Student: An isoleucine on one helix of our target, peptidyl-tRNA hydrolase from Caudoviricetes, has a cluster of binder side chains gathered around it. The binder is a 72-residue minibinder.

Target sequence: MEKPVLKYKCYILLREDLEMPQGKFAVQVGHGIDQAWSKYLEYKNSSNTNDIIAVSNFEDWVSEGRRKIVLRLKDEDHMNKIKEKIQSNSTEPYFVHDIFDYGFNFFDGLTQTGLIIYPTQCEISAVKRLRCW

Starting binder: QDERDRDRRRFSGFSAEQRAVLRDLLAAARAALSGTYNPEKYPGLKLTESELRELMRRNPNFFNSLRREFAQ

In silico complex, binder last:
């Protein structure tokens, strides 16, 4: 069997300064993926050119096996700078969304724990230097 | 044939309105490659030539699949 070349990935960027326990960290990945699916459903109802491309890319990502890459954000300021860099540098459709935890347990209220980048085949320069978890 | 089956699956869930955008996008991409893209011919796309070329560069699998699906 020939080794597949995976074209699509979903980047999930999570704050390491929050020092989340393993279970809470794992739940944030779940929150991020829930958001990506929510955006997919939103885009699915759109006739906007970029939304249509985003829908097609998401479906290819699913059919390839939903590869996820989880990367480290240093803190809130670093997270905000990375988000700004992604948003300012793109005609790429529908990239970056916030990951929130409602703070019922570990956090004291609504907390932004990270960012998710909607599935894409594009190389994203803003995340190139981020370390894996 | 296998690629056509994948392309058919890839585009099968789009509405008639969305498929009209896909056909325009293919025509626009062909015009860009031949140096004849005029955004005024494709007002529904809302893309400058520069934006269209960037989308083509960033989404090669999408545009290859689009060409195969609509290439009668």
């Amino acid at each position: 069997m020939e080794k597949p070349v995976l074209k699509y990935k979903c980047y999930i960027l999570l704050r390491e300064d929050l020092e989340m326990p393993q279970g809470k960290f794992a739940v944030q990945v779940g929150h991020g993926i829930d958001q990506a699916w929510s955006k997919y459903l939103e885009y699915k109802n759109s006739s906007n050119t970029n939304d249509i491309i985003a829908v097609s890319n998401f479906e290819d990502w699913v059919s390839e096996g939903r590869r996820k890459i989880v990367l480290r954000l240093k803190d809130e300021d670093h997270m905000n700078k990375i988000k700004e860099k992604i948003q300012s540098n793109s005609t790429e459709p529908y990239f970056v969304h916030d990951i929130f935890d409602y703070g019922f347990n570990f956090f004291d209220g609504l907390t932004q724990t990270g960012l998710i980048i909607y599935p894409t085949q594009c190389e994203i320069s803003a995340v190139k230097r981020l370390r894996c978890w | 044939q296998d690629e056509r089956d994948r392309d058919r699956r890839r585009f099968s869930g789009f509405s008639a309105e969305q498929r009209a955008v896909l056909r325009d996008l293919l025509a626009a991409a062909r015009a860009a490659l031949s140096g004849t893209y005029n955004p005024e011919k494709y007002p529904g796309l809302k893309l400058t030539e520069s934006e269209l070329r960037e989308l083509m560069r960033r989404n090669p699998n999408f545009f290859n699949s689009l060409r195969r699906e609509f290439a009668q």

How do they fit together?

Tutor: That isoleucine is the target's Ile52, covered by the binder's Phe14, Gln18, Val21 and Leu22. Beside it, the target's Ile53 meets the binder's Leu25, Leu55, Asn59 and Phe62. The binder's Arg10 forms a salt bridge with target Asp60. These structures, and every change in binding we discuss, come from computational prediction and are not observations. Each variant alters the binder and is compared with the parent sequence, the best design up to that point.

Student: What happens with L25M and L55Q?

Tutor: Predicted binding is essentially unchanged. Met25 lies against the target's Thr49 and Ile53, as leucine does. Gln55 keeps its contact with Ile53 and adds hydrogen bonds to target Asn50, Thr91 and Glu92. These bring no net benefit, perhaps because polar groups must give up water to make them.

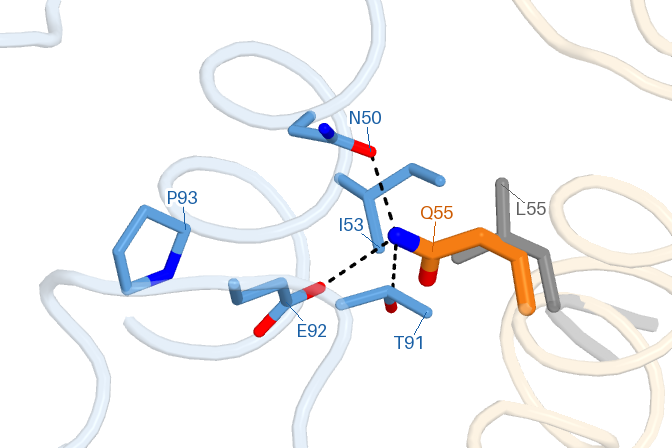
L55Q near target Asn50, Ile53, Thr91 and Glu92, with the old side chain gray, the new one orange and target residues blue. These views use one predicted model apiece and draw its polar contacts as dashes; the text follows the consensus of the predictions, so the two can differ.

Student: And E54N with F62W?

Tutor: This variant underperforms badly in silico. The shorter Asn54 loses hold of target Thr91. Trp62 still touches target Ile53 and now hydrogen-bonds to Ser56, but the binder's Arg10 loses its hydrogen bonds to Ser56 and Tyr8. The larger ring may disturb its surroundings, though either change could be responsible.

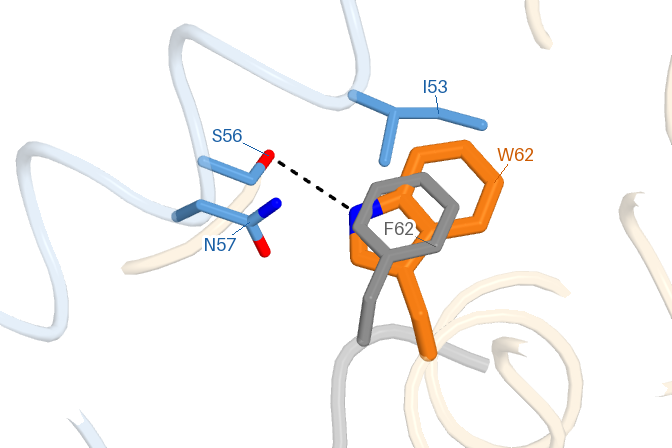
F62W beside target Ile53, Ser56 and Asn57.

Student: How about Q18F and F62L?

Tutor: Predicted binding is sharply reduced, and the binder cannot be placed reliably. In the parent sequence, Gln18 hydrogen-bonds to the target backbone at Lys44 and Ser46, which a phenylalanine side chain cannot do. Leucine at 62 also offers less surface than the ring that rests on target Ile53 and Ser56. Both are plausible costs.

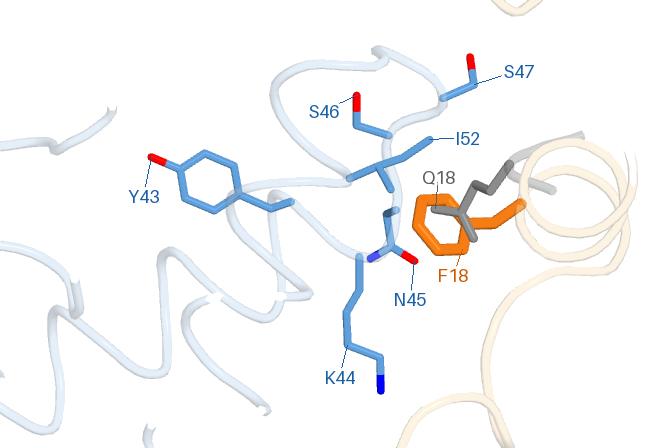
Q18F near target Lys44, Ser46 and Ile52.

Student: What do E54Q and N61T do?

Tutor: Together they outperform the starting design in silico. Gln54 drops a negative charge and adds a hydrogen bond to target Thr91. Thr61 gives up asparagine's hydrogen bonds to target Lys7, Tyr8 and Asp60, but bonds to Gln121 through its side chain as well as its backbone. The gain may come from either site, and both changes enter the parent sequence.

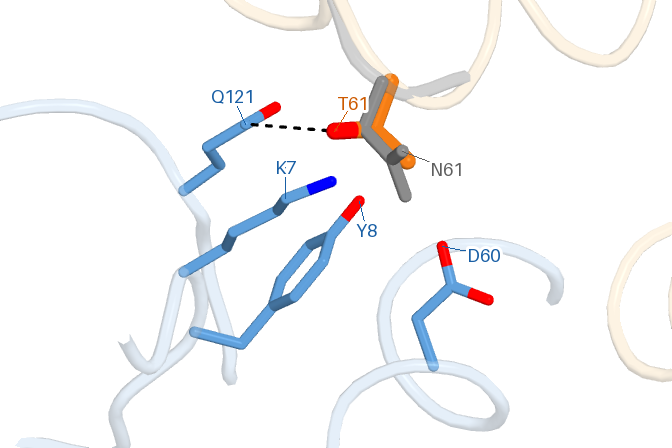
N61T among target Lys7, Tyr8, Asp60 and Gln121.

Student: What about V21I and L33R?

Tutor: There is no real difference in predicted binding. Ile21 covers target Ile52 as valine does, so there seems to be room for an extra carbon. Position 33 has no lasting contact with the target as either residue.

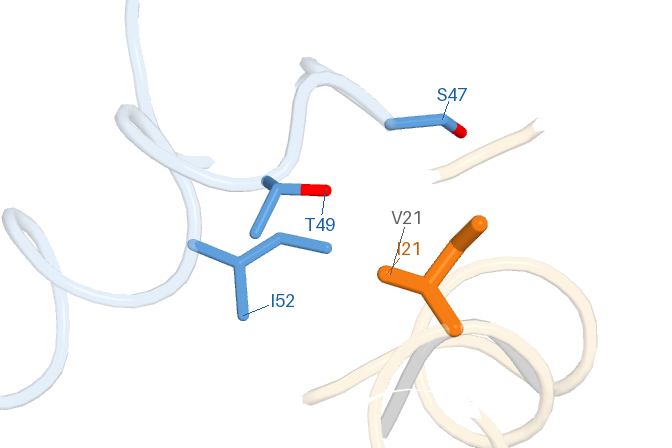
V21I beside target Ser47, Thr49 and Ile52.

Student: Suppose we make R10E and F62Y.

Tutor: The variant underperforms severely in silico, with no trustworthy bound arrangement. Glu10 replaces the positive partner of target Asp60 with a like charge, which should repel it. Tyr62 adds a hydroxyl to the ring that sits against target Ile53 and Ser56. Their effects cannot be separated here.

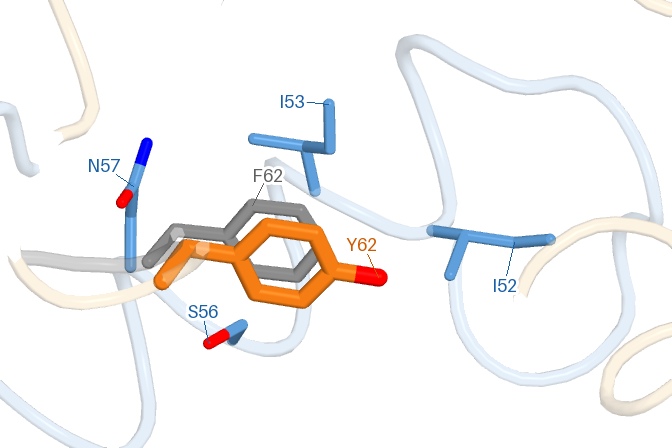
F62Y near target Ile52, Ile53, Ser56 and Asn57.

Student: And R10K with R58N?

Tutor: Predicted binding is improved, and this becomes the parent sequence. Lys10 preserves the salt bridge to target Asp60, hydrogen-bonds to Ser56, and lies along Ser56 and Glu59. Asn58 loses arginine's hydrogen bond to the backbone of target Asn89 but stays against Cys122. Lysine's closer fit is a reasonable explanation, although the result belongs to the pair.

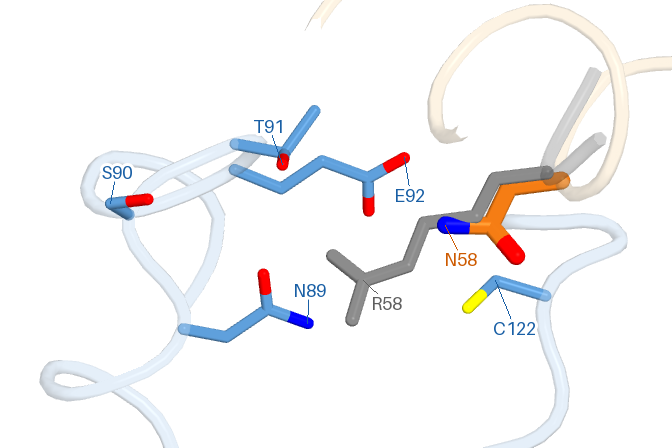
R58N near target Asn89, Glu92 and Cys122.

Student: Does combining F14Y and L55N matter?

Tutor: Predicted binding stays about level. Tyr14 trades phenylalanine's nonpolar contacts with target Ile52 and Val55 for a hydrogen bond to Glu59. Asn55 remains on target Ile53 and bonds to Asn50, while the binder's Phe62 picks up contact with Ile52. The gains and losses may cancel.

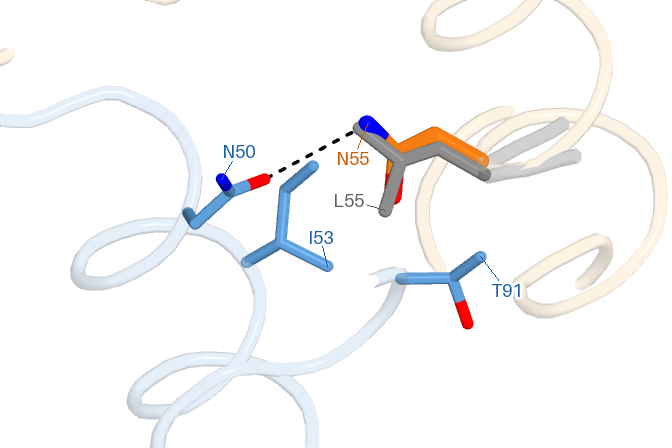
L55N beside target Asn50, Ile53 and Thr91.

Student: What if F14Y is paired with S34A?

Tutor: Again, predicted binding hardly moves. This time Tyr14 only grazes the target's Ile52, Val55, Ser56 and Glu59, so its hydrogen bond is not dependable. Neither serine nor alanine at 34 engages the target steadily. Apparently the ring at 14 can loosen without much cost.

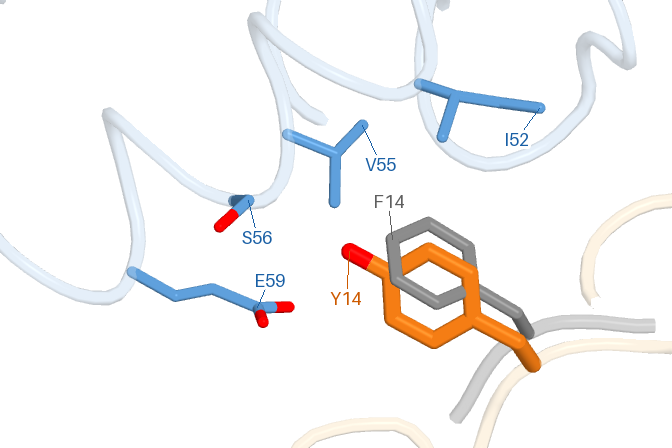
F14Y near target Ile52, Val55, Ser56 and Glu59.

Student: How do V21N and T61V fare?

Tutor: They underperform by a wide margin in silico. Asn21 leaves target Ile52 to bond with the backbone of Ser47. Val61 touches target Lys7, Tyr8 and Gln121, but lacks the hydroxyl for threonine's side-chain bond to Gln121. The binder's Leu25 also loses target Ile53, and its Leu45 backbone releases Thr49. This suggests a wider loosening, which either change might start.

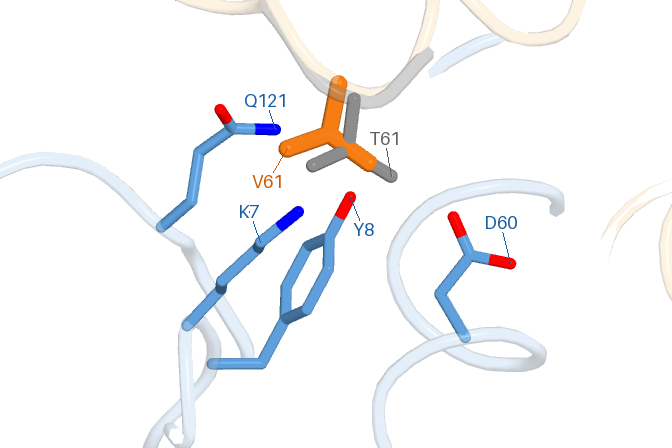
T61V among target Lys7, Tyr8, Asp60 and Gln121.

Student: What follows from K10Q and L45E?

Tutor: Predicted binding is reduced. Gln10 hydrogen-bonds to target Ser56 and Asp60, but being neutral, it cannot form the salt bridge. Glu45 makes new hydrogen bonds with target Asn48 and Thr49, while the binder's Leu25 slips off Ile53. The added polar contacts seem not to repay the lost charge pairing or packing.

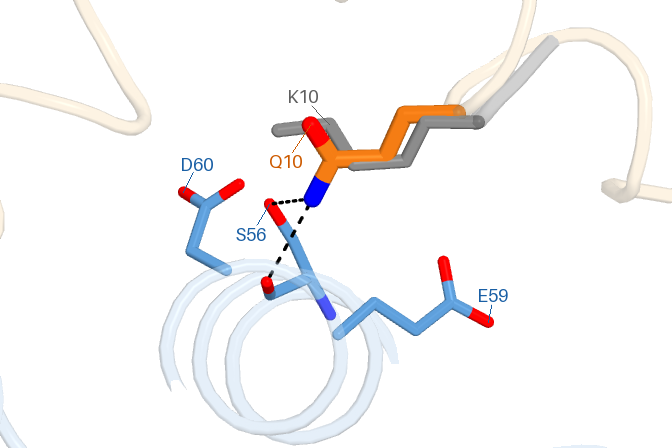
K10Q beside target Ser56, Glu59 and Asp60.

Student: And S34A with S50D?

Tutor: These leave predicted binding practically unchanged. Neither binder position holds a contact with the target before or after, which probably explains why even a new charge makes little difference.

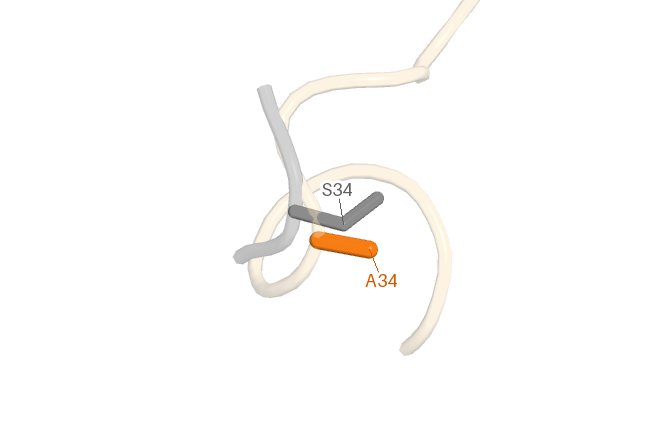
S34A, with no target residue near enough to be drawn.

Student: What about V21I and R68D?

Tutor: The variant matches the parent sequence in silico. Ile21 stays on target Ile52 and also reaches Ser47, while the charge reversal at 68 lies outside the interface. The binder's Lys10 loses touch with target Ser56 but keeps its salt bridge, hinting that the charge matters more.

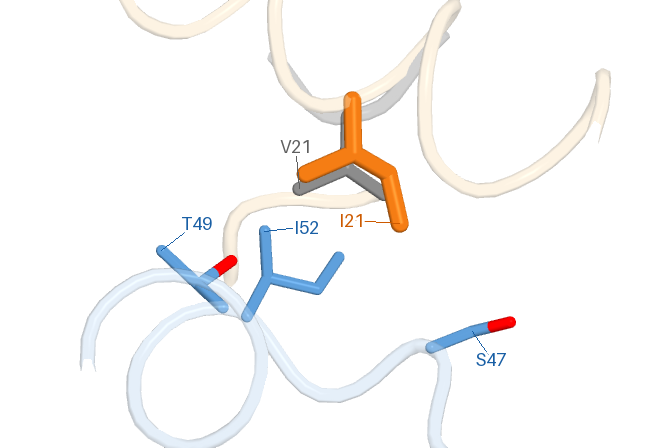
V21I next to target Ser47, Thr49 and Ile52.

Student: Now F14Y together with V21I?

Tutor: Predicted binding is much the same. Both new side chains rest on target Ile52, although Tyr14 lacks phenylalanine's contact with Val55. Slightly larger residues seem to be accommodated here without being rewarded.

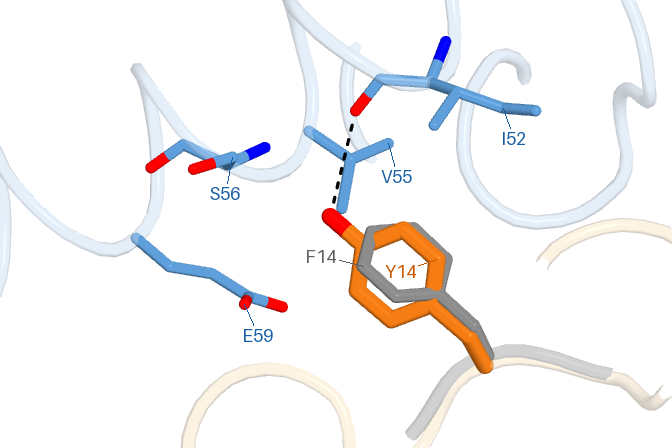
F14Y beside target Ile52, Val55 and Glu59.

Student: And V21I with Q54A?

Tutor: No appreciable shift appears in predicted binding. Ile21 again covers target Ile52, and Ala54 touches Thr91 without glutamine's hydrogen bond. That bond therefore looks dispensable. The earlier gain may owe more to Thr61, or to removing the charge of Glu54.

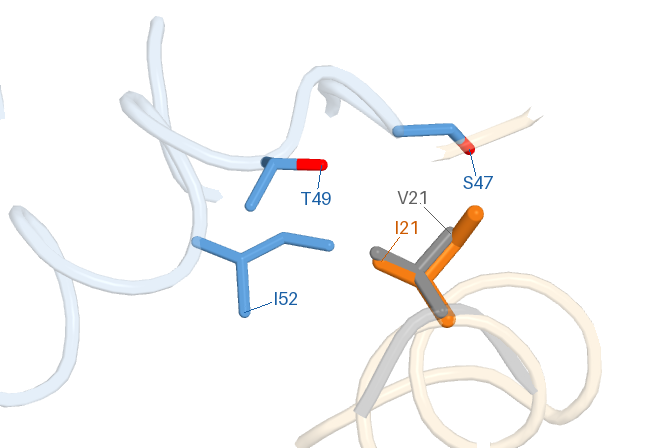
V21I with target Ser47, Thr49 and Ile52.

Student: What is the effect of L45V and P60A?

Tutor: The pair underperforms in silico. Val45 retains the backbone hydrogen bond to target Thr49, and Ala60 swaps proline's packing on target Gln121 for a backbone bond. The contacts do not readily explain the decline. Proline may help shape the start of the binder's fourth helix, or leucine may better support its loop.

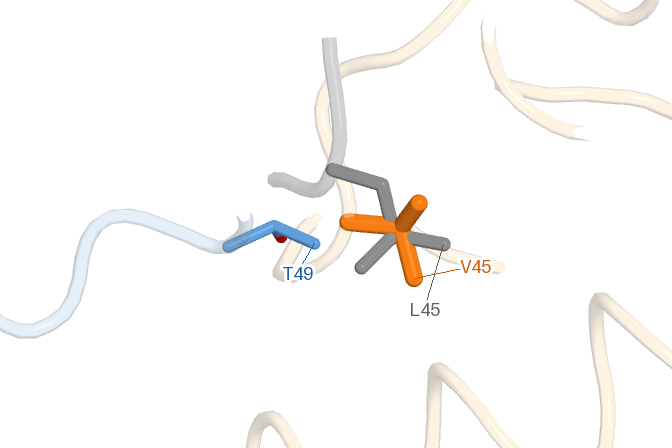
L45V beside target Thr49.

Student: How about V21T and L55E?

Tutor: Predicted binding holds roughly steady. Thr21, branched like valine, stays against target Ile52, which asparagine does not. Glu55 still leans on target Ile53, presumably through its carbon chain. Both positions seem to accept polarity as long as the packing survives.

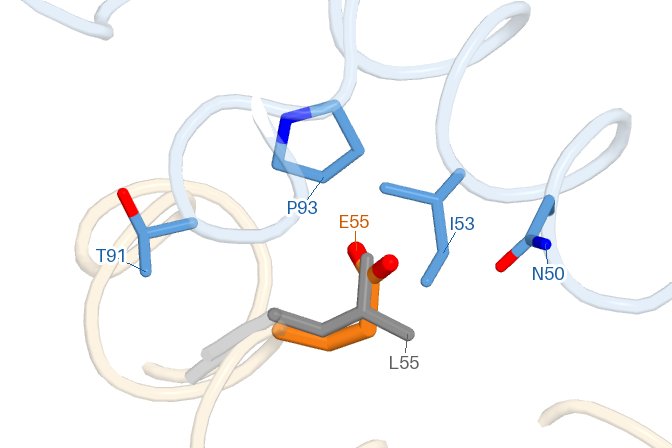
L55E near target Asn50, Ile53 and Thr91.

Student: What do Q18R and N58S give?

Tutor: They reduce predicted binding. Arg18 keeps target Ile52 and the backbone bond to Ser46, but its other bond moves from Lys44 to Tyr43. The small Ser58 only brushes target Cys122, where asparagine sits firmly. Either a poorer fit to the target backbone or thinner packing could account for the loss.

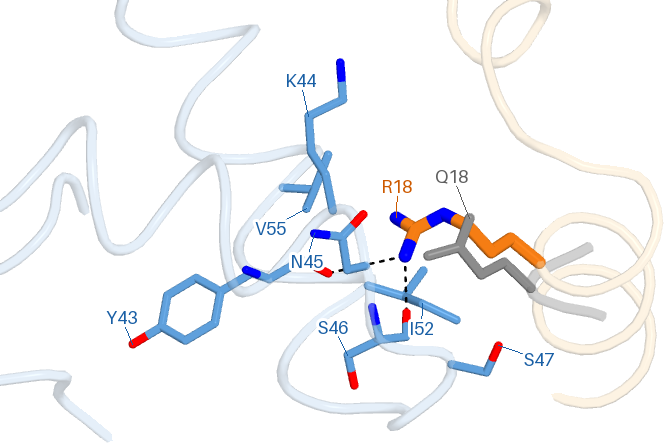
Q18R near target Tyr43, Lys44, Ser46 and Ile52.

Student: And K10E with E51K?

Tutor: Predicted binding is greatly reduced. Glu10 loses all of lysine's stable contacts with target Ser56, Glu59 and Asp60, whereas position 51 has none either way. Repulsion from the two acidic target residues is the likely cause, consistent with the other variant carrying Glu10.

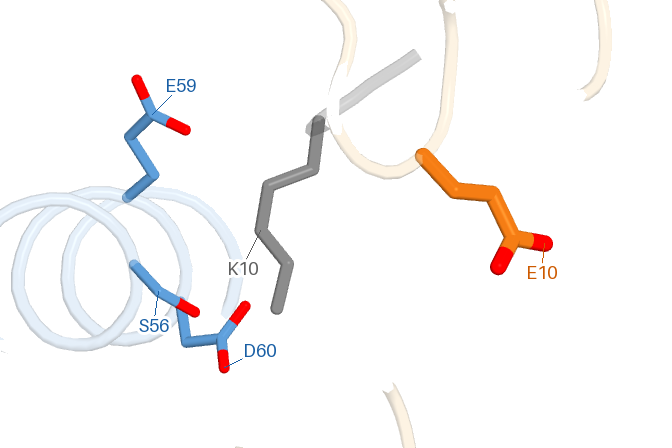
K10E near target Ser56, Glu59 and Asp60.

Student: Which design comes out best overall?

Tutor: The one carrying R10K, E54Q, R58N and N61T. It far outperforms the starting design in silico, and its interface is predicted with confidence.

Final binder: QDERDRDRRKFSGFSAEQRAVLRDLLAAARAALSGTYNPEKYPGLKLTESELRQLMRNNPTFFNSLRREFAQ

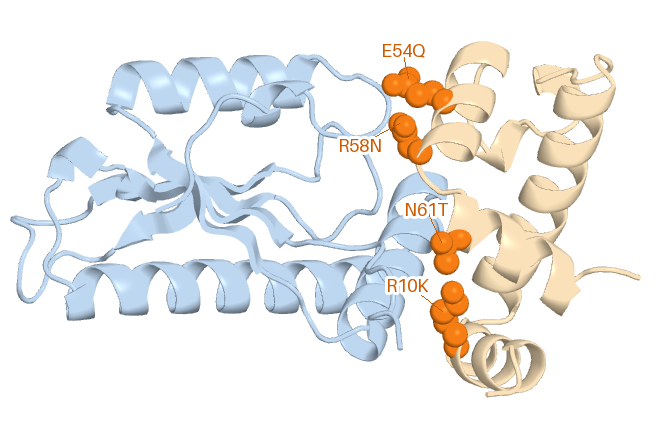
The whole final complex, with the target pale blue, the binder pale orange and side chains that differ from the start as orange spheres.

Student: So what does this target want from a binder?

Tutor: The predictions favor a nonpolar core over the target's Ile52 and Ile53, supplied by the binder's Phe14, Val21, Leu22, Leu25, Leu55 and Phe62. Within it, position 14 accepts tyrosine, 21 accepts isoleucine or threonine, and 55 accepts polar residues that still reach Ile53. Phenylalanine is the safest choice at 62, since every variant replacing it does much worse, though always alongside another change.

Around that core, they favor a positive residue at binder position 10 facing target Asp60, with lysine in the best design. They also favor Gln18 for the target backbone at Lys44 and Ser46, Thr61 for target Gln121, Asn58 against target Cys122, and glutamine or alanine at 54 touching target Thr91. The binder's Leu45 and Pro60 are best retained. Most of these preferences rest on paired changes, so they are inferences.

The clearest thing to avoid is an acidic residue at 10. Be wary, too, of giving up packing on the target's isoleucines to gain hydrogen bonds, because extra bonds alone do not reliably improve predicted binding.